A histidine, the only one in the target, sits on a strand of the binding site, which also includes aromatic, aliphatic and acidic residues. The target is a YubB ferredoxin-like domain-containing protein from Bacillales, and the design is a 63-residue minibinder. All structures and binding changes here are computed predictions, not laboratory measurements.

Target sequence: MRECCFKISLSLEEAKKRYCDWMNKDIEFQLDEYGNFIDESVYFSEHEDGWTYFVDLEGEAFFGLSNVSWIELAKENSVTYAYYVENFNAELIIIEKGSLIREFSLYEDESDNNINFGEFEYEKGSTIKEWNNVVTFLEKELII

Starting binder: MIKIRKQKYQEYILIYAQDGNDFYPLEATDLDGNDITEEIDPKVWKKFLRIMRKLFGDSALLQ

The predicted pose of the binder on its target:
């Protein structure tokens, strides 16, 4: 299994604009029969917490992006990103109001590129140190 | 009316039925087309159908 998701502290319309600018895309999204914008495999949903959640159904759209890229998306807002592939890779980025608080990466075949920077409140109850911890984090904090 | 839908999800191709806001698993293949309906982890279906209900269920229409 693999999953690739992020959320941003913006309303749906603001998040769509931010995402399009970040991806350097024109505003020519196809609408599905429910009026949602689709970018190939990436879907958008605003939740009751006021954040907009992005899910990639293929599970790899944002893999390997640099922390600079995530900071550019966040600007003055907050971003939570998580990704894993079972028994191989994991990535996690926590940005609070434009500040990088946590960066975790674990690459089975490229361990020299692993990053373990910072900590955040969630980790008081469960340390993130392997892909299975990222699975648990997704199930608790990035539910679509 | 029941709609049969096919969606690529992760490393799977999932075939499911939508009846209004009700979503049911039908068949699964890997990306090579091998039938894995009986072998696929039930957690994959649970996560997938939760997403489909969120995105394509009646509550997903923001009008």
């Amino acid at each position: 299994m693999r999953e690739c998701c992020f959320k941003i502290s913006l309303s749906l319309e603001e998040a769509k604009k931010r995402y399009c600018d970040w991806m350097n895309k024109d505003i020519e999204f196809q609408l599905d029969e429910y009026g949602n914008f689709i970018d190939e495999s990436v879907y958008f949903s605003e939740h009751e917490d006021g954040w907009t959640y992005f899910v990639d159904l293929e599970g790899e759209a944002f893999f390997g992006l640099s922390n600079v890229s995530w900071i550019e998306l966040a600007k003055e807002n907050s971003v939570t990103y998580a990704y894993y592939v079972e028994n191989f890779n994991a990535e996690l980025i926590i940005i609070e109001k434009g500040s990088l608080i946590r960066e975790f990466s674990l690459y089975e075949d490229e361990s020299d590129n692993n990053i373990n920077f910072g900590e955040f409140e969630y980790e008081k109850g469960s340390t993130i140190k392997e892909w299975n911890n990222v699975v648990t984090f997704l199930e608790k904090e990035l539910i679509i | 009316m029941i709609k049969i839908r096919k969606q690529k999800y992760q490393e799977y191709i999932l075939i499911y039925a939508q009846d209004g806001n009700d979503f049911y698993p039908l068949e699964a293949t890997d990306l090579d087309g091998n039938d894995i309906t009986e072998e696929i982890d039930p957690k994959v279906w649970k996560k997938f159908l939760r997403i489909m209900r969120k995105l394509f269920g009646d509550s997903a229409l923001l009008q």

Each trial mutates the parent sequence, meaning the best binder so far, and its mutations carry forward only where stated.

## Trial 1: Gln10Asp

In a binder loop, Gln10 hydrogen-bonds with target Arg2 and Leu57. With aspartate, the design is predicted to bind worse. No reliable pose emerges to explain why.

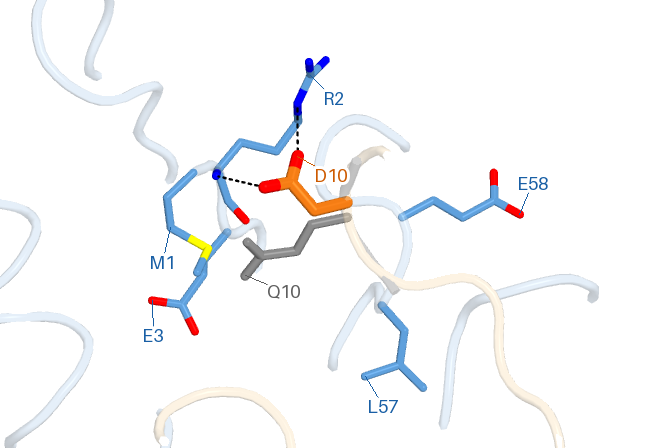
Gln10Asp near target Arg2 and Leu57, with the old side chain gray, the new one orange and target residues blue. Here and below, any dashes link polar atoms that lie close in one sampled model; the text goes by what most predictions agree on, which may be fewer bonds.

## Trial 2: Glu11Phe/Lys47Tyr

Binder loop residue Glu11 grazes target Arg2, while Lys47, on the binder's helix, forms salt bridges with target Glu3 and Glu139. Predicted binding is worse, and the binder's placement is uncertain. Losing a positive charge beside these glutamates may be responsible, but neither mutation is tested alone.

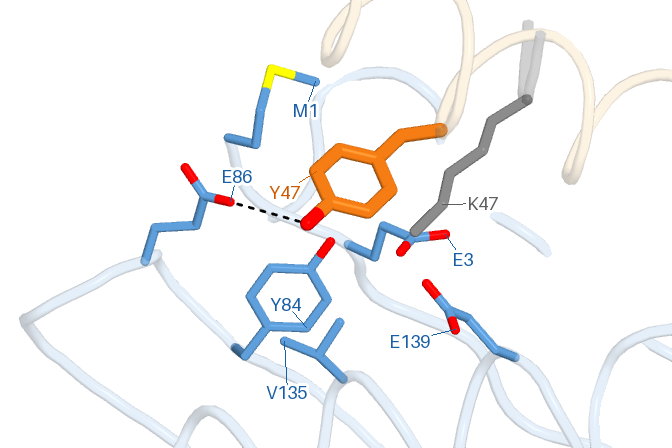
Lys47Tyr beside target Met1, Glu3 and Glu139.

## Trial 3: Lys54Phe

Lys54, on the binder's helix, rests against target His47 and Ile144. The mutant is predicted to bind far better and becomes the parent sequence. Phe54 lies against target His47, Tyr53 and Ile143, and the backbones of binder Phe54 and Ser59 hydrogen-bond to that histidine. A flat, uncharged ring probably suits these aromatic and aliphatic neighbours better than a flexible, charged lysine.

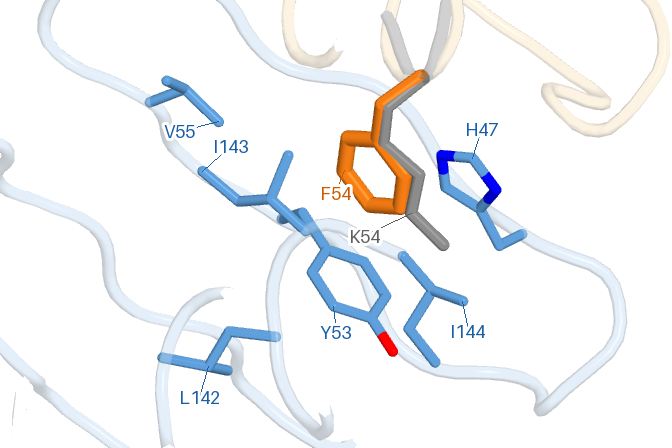
Lys54Phe among target His47, Tyr53 and Ile143, with the old binder overlaid on the new pose.

## Trial 4: Ala60Leu/Leu62His

In the binder's tail, Ala60 skims target Ser45 through His47, and Leu62 contacts target Glu46. This pair is predicted to bind worse. Neither new residue holds a steady contact, and binder Phe54 and Ser59 lose their bonds to target His47, suggesting that tail changes can unsettle the nearby interface.

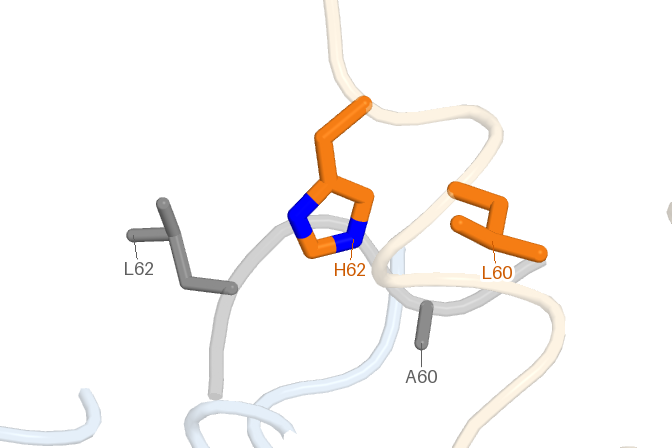
Ala60Leu/Leu62His, with the old binder overlaid on the new pose and no target residue close enough to draw.

## Trial 5: Tyr9Met/Leu14Phe

Tyr9, on the binder's first strand, touches target Met1 and Leu57; Leu14, on its second, has no stable target contact. The design is predicted to bind better, so both mutations carry forward. Met9 keeps the same partners, Phe14 stays off the interface, and binder Gln10 gains hydrogen bonds to target Leu57 and Glu58. Flexible methionine may let the adjacent loop settle, although Phe14 could act through the binder's fold.

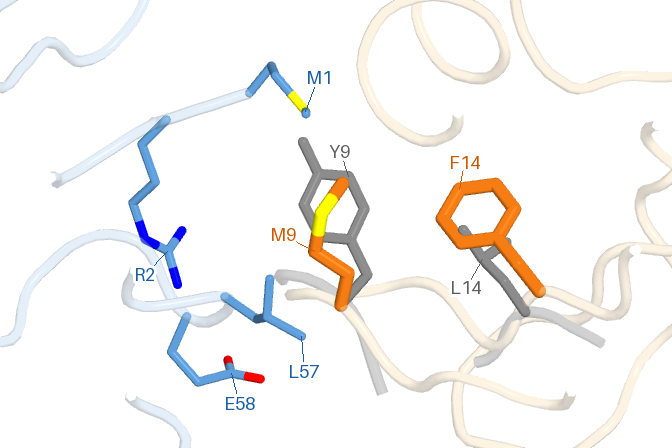
Tyr9Met/Leu14Phe with target Met1, Arg2, Leu57 and Glu58.

## Trial 6: Lys8Asn/Met9Val

On the binder's first strand, Lys8 pairs with target Glu58, and Met9 lies against target Met1 and Leu57. The prediction is for far worse binding, with no dependable pose. The lost charge, valine's shorter reach or both could be responsible.

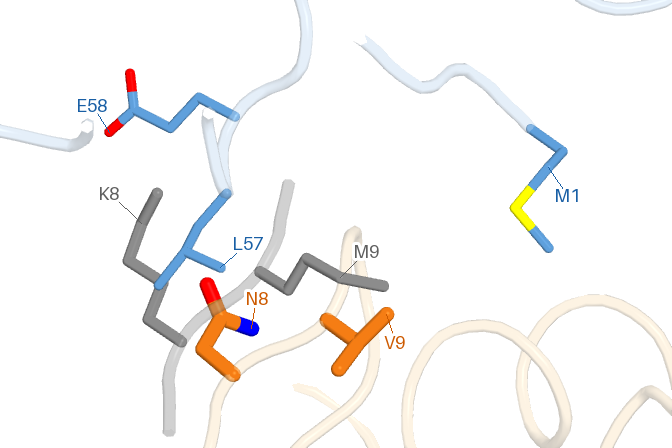
Lys8Asn/Met9Val near target Met1, Leu57 and Glu58.

## Trial 7: Lys6Gly/Asp58Glu

The backbone of binder Lys6 hydrogen-bonds to target Tyr34, and Asp58 in the binder's tail brushes target Glu48. This variant is predicted to bind far worse and cannot be placed reliably. Glycine may loosen the first strand, though its effect is not isolated.

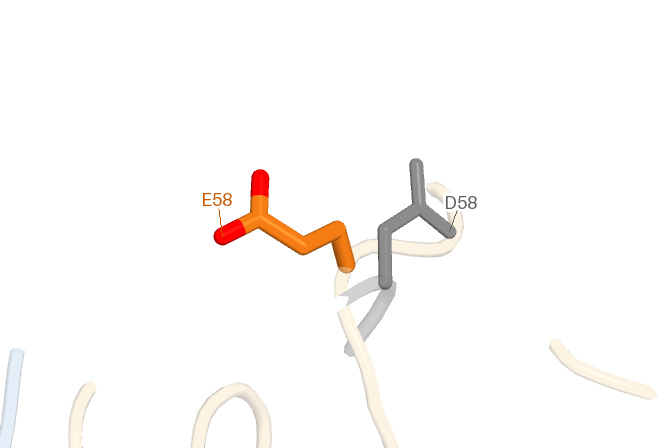
Asp58Glu, with no target residue close enough to draw.

## Trial 8: Phe54Val

In the parent sequence, Phe54 contacts target His47, Tyr53, Val55 and Ile143. With valine, predicted binding is far worse. The backbone hydrogen bond survives, but packing against target His47 and Val55 does not. Valine seems too small to span the patch.

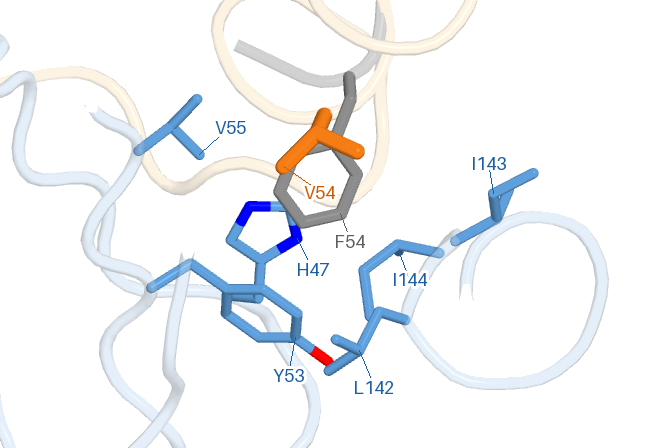
Phe54Val among target His47, Tyr53, Val55 and Ile143.

## Trial 9: Phe54Leu

Leucine replaces the same binder ring beside target His47 and Tyr53. It too is predicted to bind far worse. Leu54 retains those neighbours and reaches target Ile144, but misses Val55 and Ile143. Hydrophobicity alone apparently cannot replace the ring's size and shape.

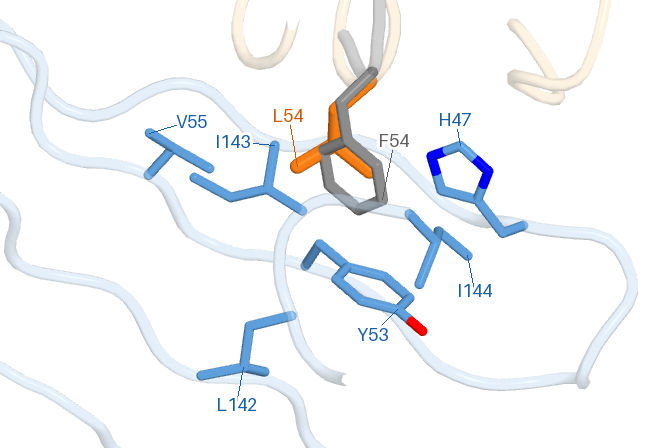
Phe54Leu among target His47, Tyr53, Ile143 and Ile144.

## Trial 10: Gln10Asp

This mutation recurs now that binder Gln10 hydrogen-bonds to the backbones of target Arg2 and Leu57 and contacts Glu58. Again the design is predicted to bind worse. Asp10 makes a salt bridge with target Arg2, which apparently does not make up for losing glutamine's side-chain bonds. Aspartate is shorter and lacks an amide donor.

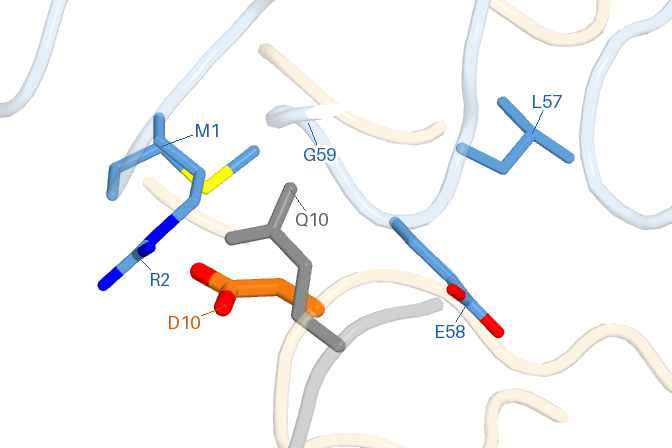
Gln10Asp near target Arg2, Leu57 and Glu58.

## Trial 11: Arg50His/Ile51Lys

On the binder's helix, Arg50 forms salt bridges with target Glu3 and Glu139 and bonds to the backbone of target Ile143; binder Ile51 also touches Glu3. Far worse binding is predicted. His50 merely rests on Ile143, while Lys51 pairs with Glu3 and lies against target Val55, Leu57 and Ile144. Losing arginine's network and placing a charge among hydrophobic residues could each hurt.

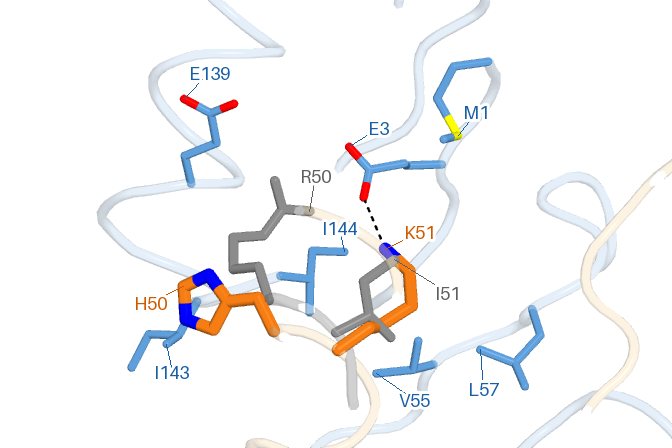
Arg50His/Ile51Lys near target Glu3, Val55, Glu139 and Ile143.

## Trial 12: Met9Tyr/Gln10Asn

Binder Met9 touches target Met1 and Leu57, and binder Gln10 links the backbones of target Arg2 and Leu57. The double mutant is predicted to bind worse. Tyr9 keeps methionine's partners, while Asn10 keeps the side-chain bond to Arg2 but loses the one to Leu57. The shorter amide may lack reach, though restoring tyrosine could also contribute.

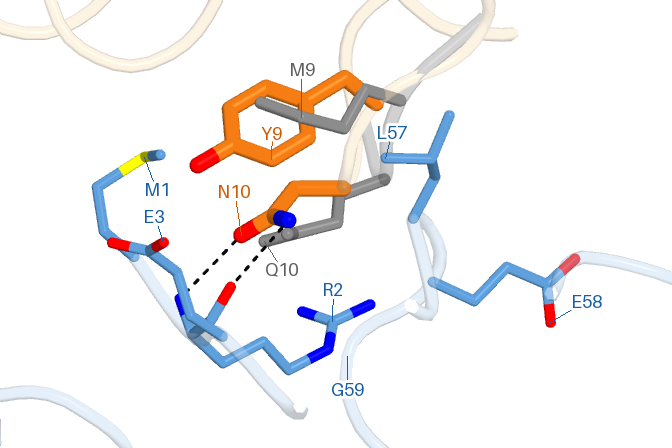
Met9Tyr/Gln10Asn near target Met1, Arg2 and Leu57.

## Trial 13: Gln10Thr/Ala60Leu

Binder Gln10 engages target Arg2, Leu57 and Glu58, whereas binder Ala60 only skims the strand carrying target His47. Together the mutations make predicted binding far worse. The pose shifts, Thr10 bonds only to Glu58, Leu60 grazes target Glu48, and binder Lys8 loses its salt bridge. Removing glutamine may release this loop, but Ala60Leu could share the blame.

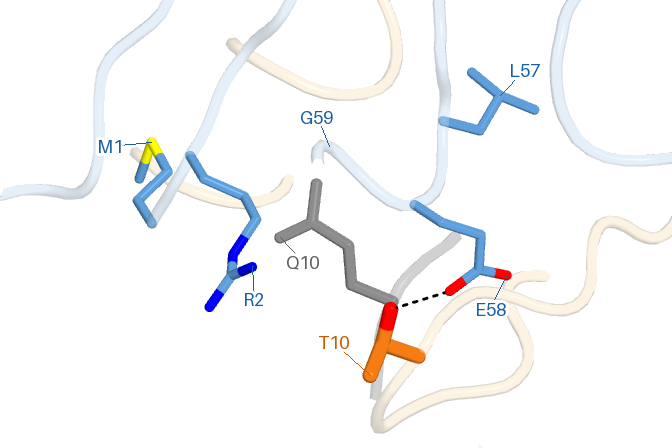
Gln10Thr near target Arg2, Leu57 and Glu58.

## Trial 14: Leu55Phe

Leu55, on the binder's helix, sits against target Tyr43 and Val55. The phenylalanine variant is predicted to bind far worse. Its ring adds contacts with target Phe44, Ser45 and Tyr53, yet binder Ser59 and Leu61 lose their hydrogen bonds to target His47 and Glu46, respectively. The extra bulk may push the tail out of position.

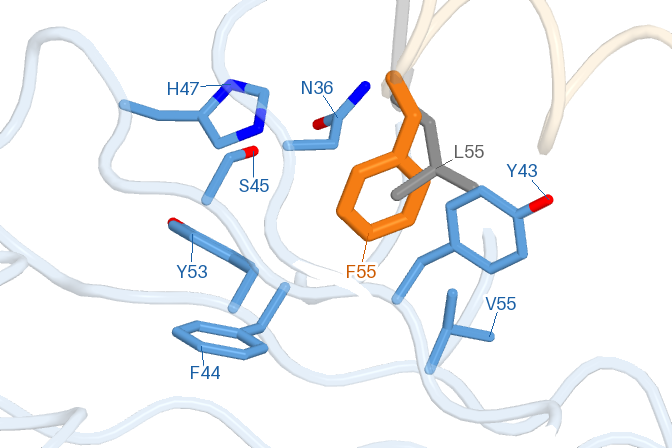
Leu55Phe among target Tyr43, Ser45, Tyr53 and Val55.

## Trial 15: Gln63His

The binder's terminal Gln63 lightly touches target residues including Gly35, Phe37 and Glu46. Predicted binding is about the same, and the parent sequence stays. His63 only brushes Gly35 and Phe37, suggesting that this position contributes little.

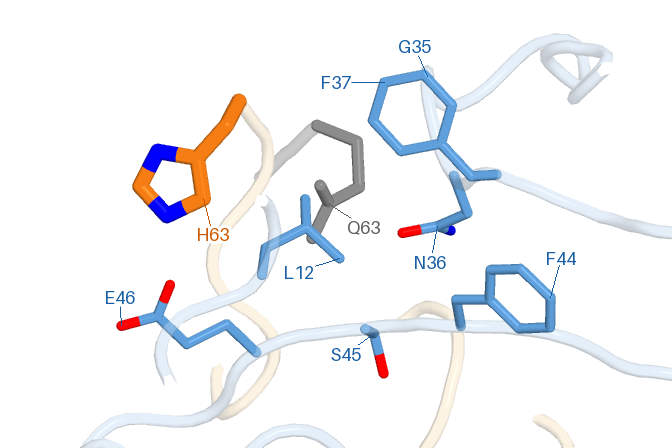
Gln63His near target Gly35, Phe37 and Glu46.

## Trial 16: Phe54Asn

Asparagine replaces the binder ring that contacts target His47, Tyr53, Val55 and Ile143. The result is predicted to bind far worse, and its pose is unresolved. A small polar amide is probably a poor match for this largely hydrophobic patch.

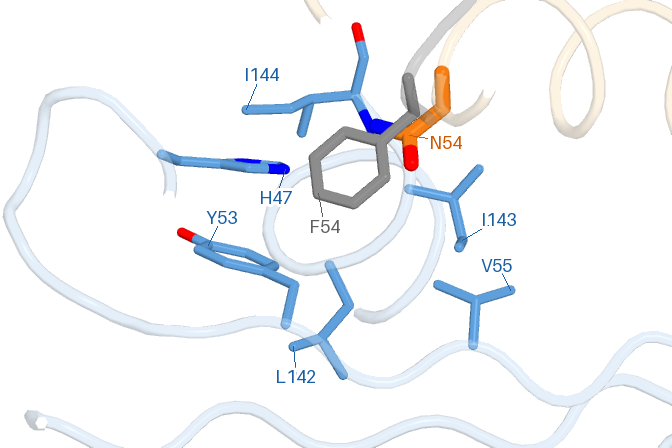
Phe54Asn among target His47, Tyr53, Val55 and Ile143.

## Trial 17: Leu55Val

This mutation shortens binder Leu55 where it meets target Tyr43 and Val55. The design is predicted to bind worse. Both contacts persist, though binder Leu61 loses touch with target Glu48. The contacts explain little; looser packing or valine's lower helix propensity may be responsible.

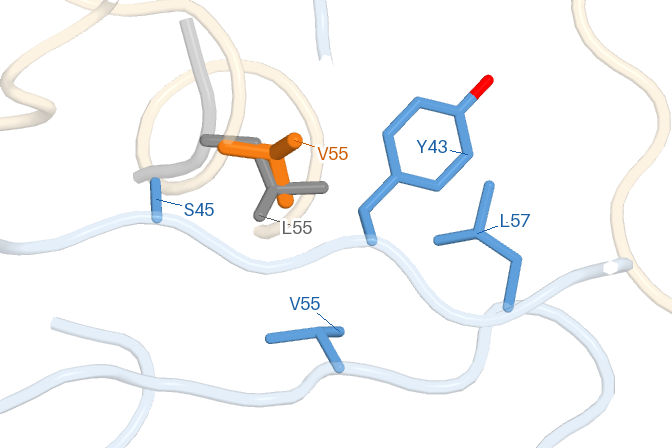
Binder Leu55Val beside target Tyr43 and Val55.

## What the target wants

The best design carries Tyr9Met/Leu14Phe/Lys54Phe. It is predicted to bind far better than the start, with a confidently modelled interface.

Final binder: MIKIRKQKMQEYIFIYAQDGNDFYPLEATDLDGNDITEEIDPKVWKKFLRIMRFLFGDSALLQ

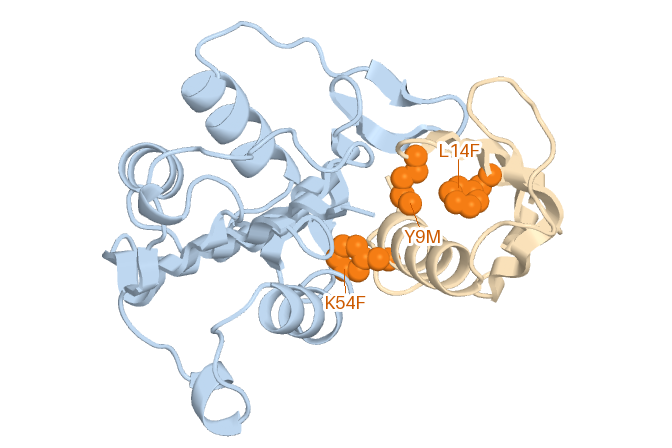
The final complex, with the target pale blue, the binder pale orange and side chains that differ from the start as orange spheres.

The predictions most clearly favor phenylalanine at binder position 54, against target His47, Tyr53, Val55 and Ile143. Beside it, binder position 55 prefers leucine to either a larger or a smaller side chain. At binder position 10, they favor glutamine, whose long amide reaches the backbones of target Arg2 and Leu57.

Less certain evidence from paired mutations supports keeping binder Met9 with Phe14, along with positive charges at binder positions 8, 47 and 50, facing the target's Glu58, Glu3 and Glu139. It also cautions against glycine in the first strand, a charge at binder position 51, and tail changes that break backbone bonds to target His47. An added contact or salt bridge is not favored here when it costs existing hydrogen bonds.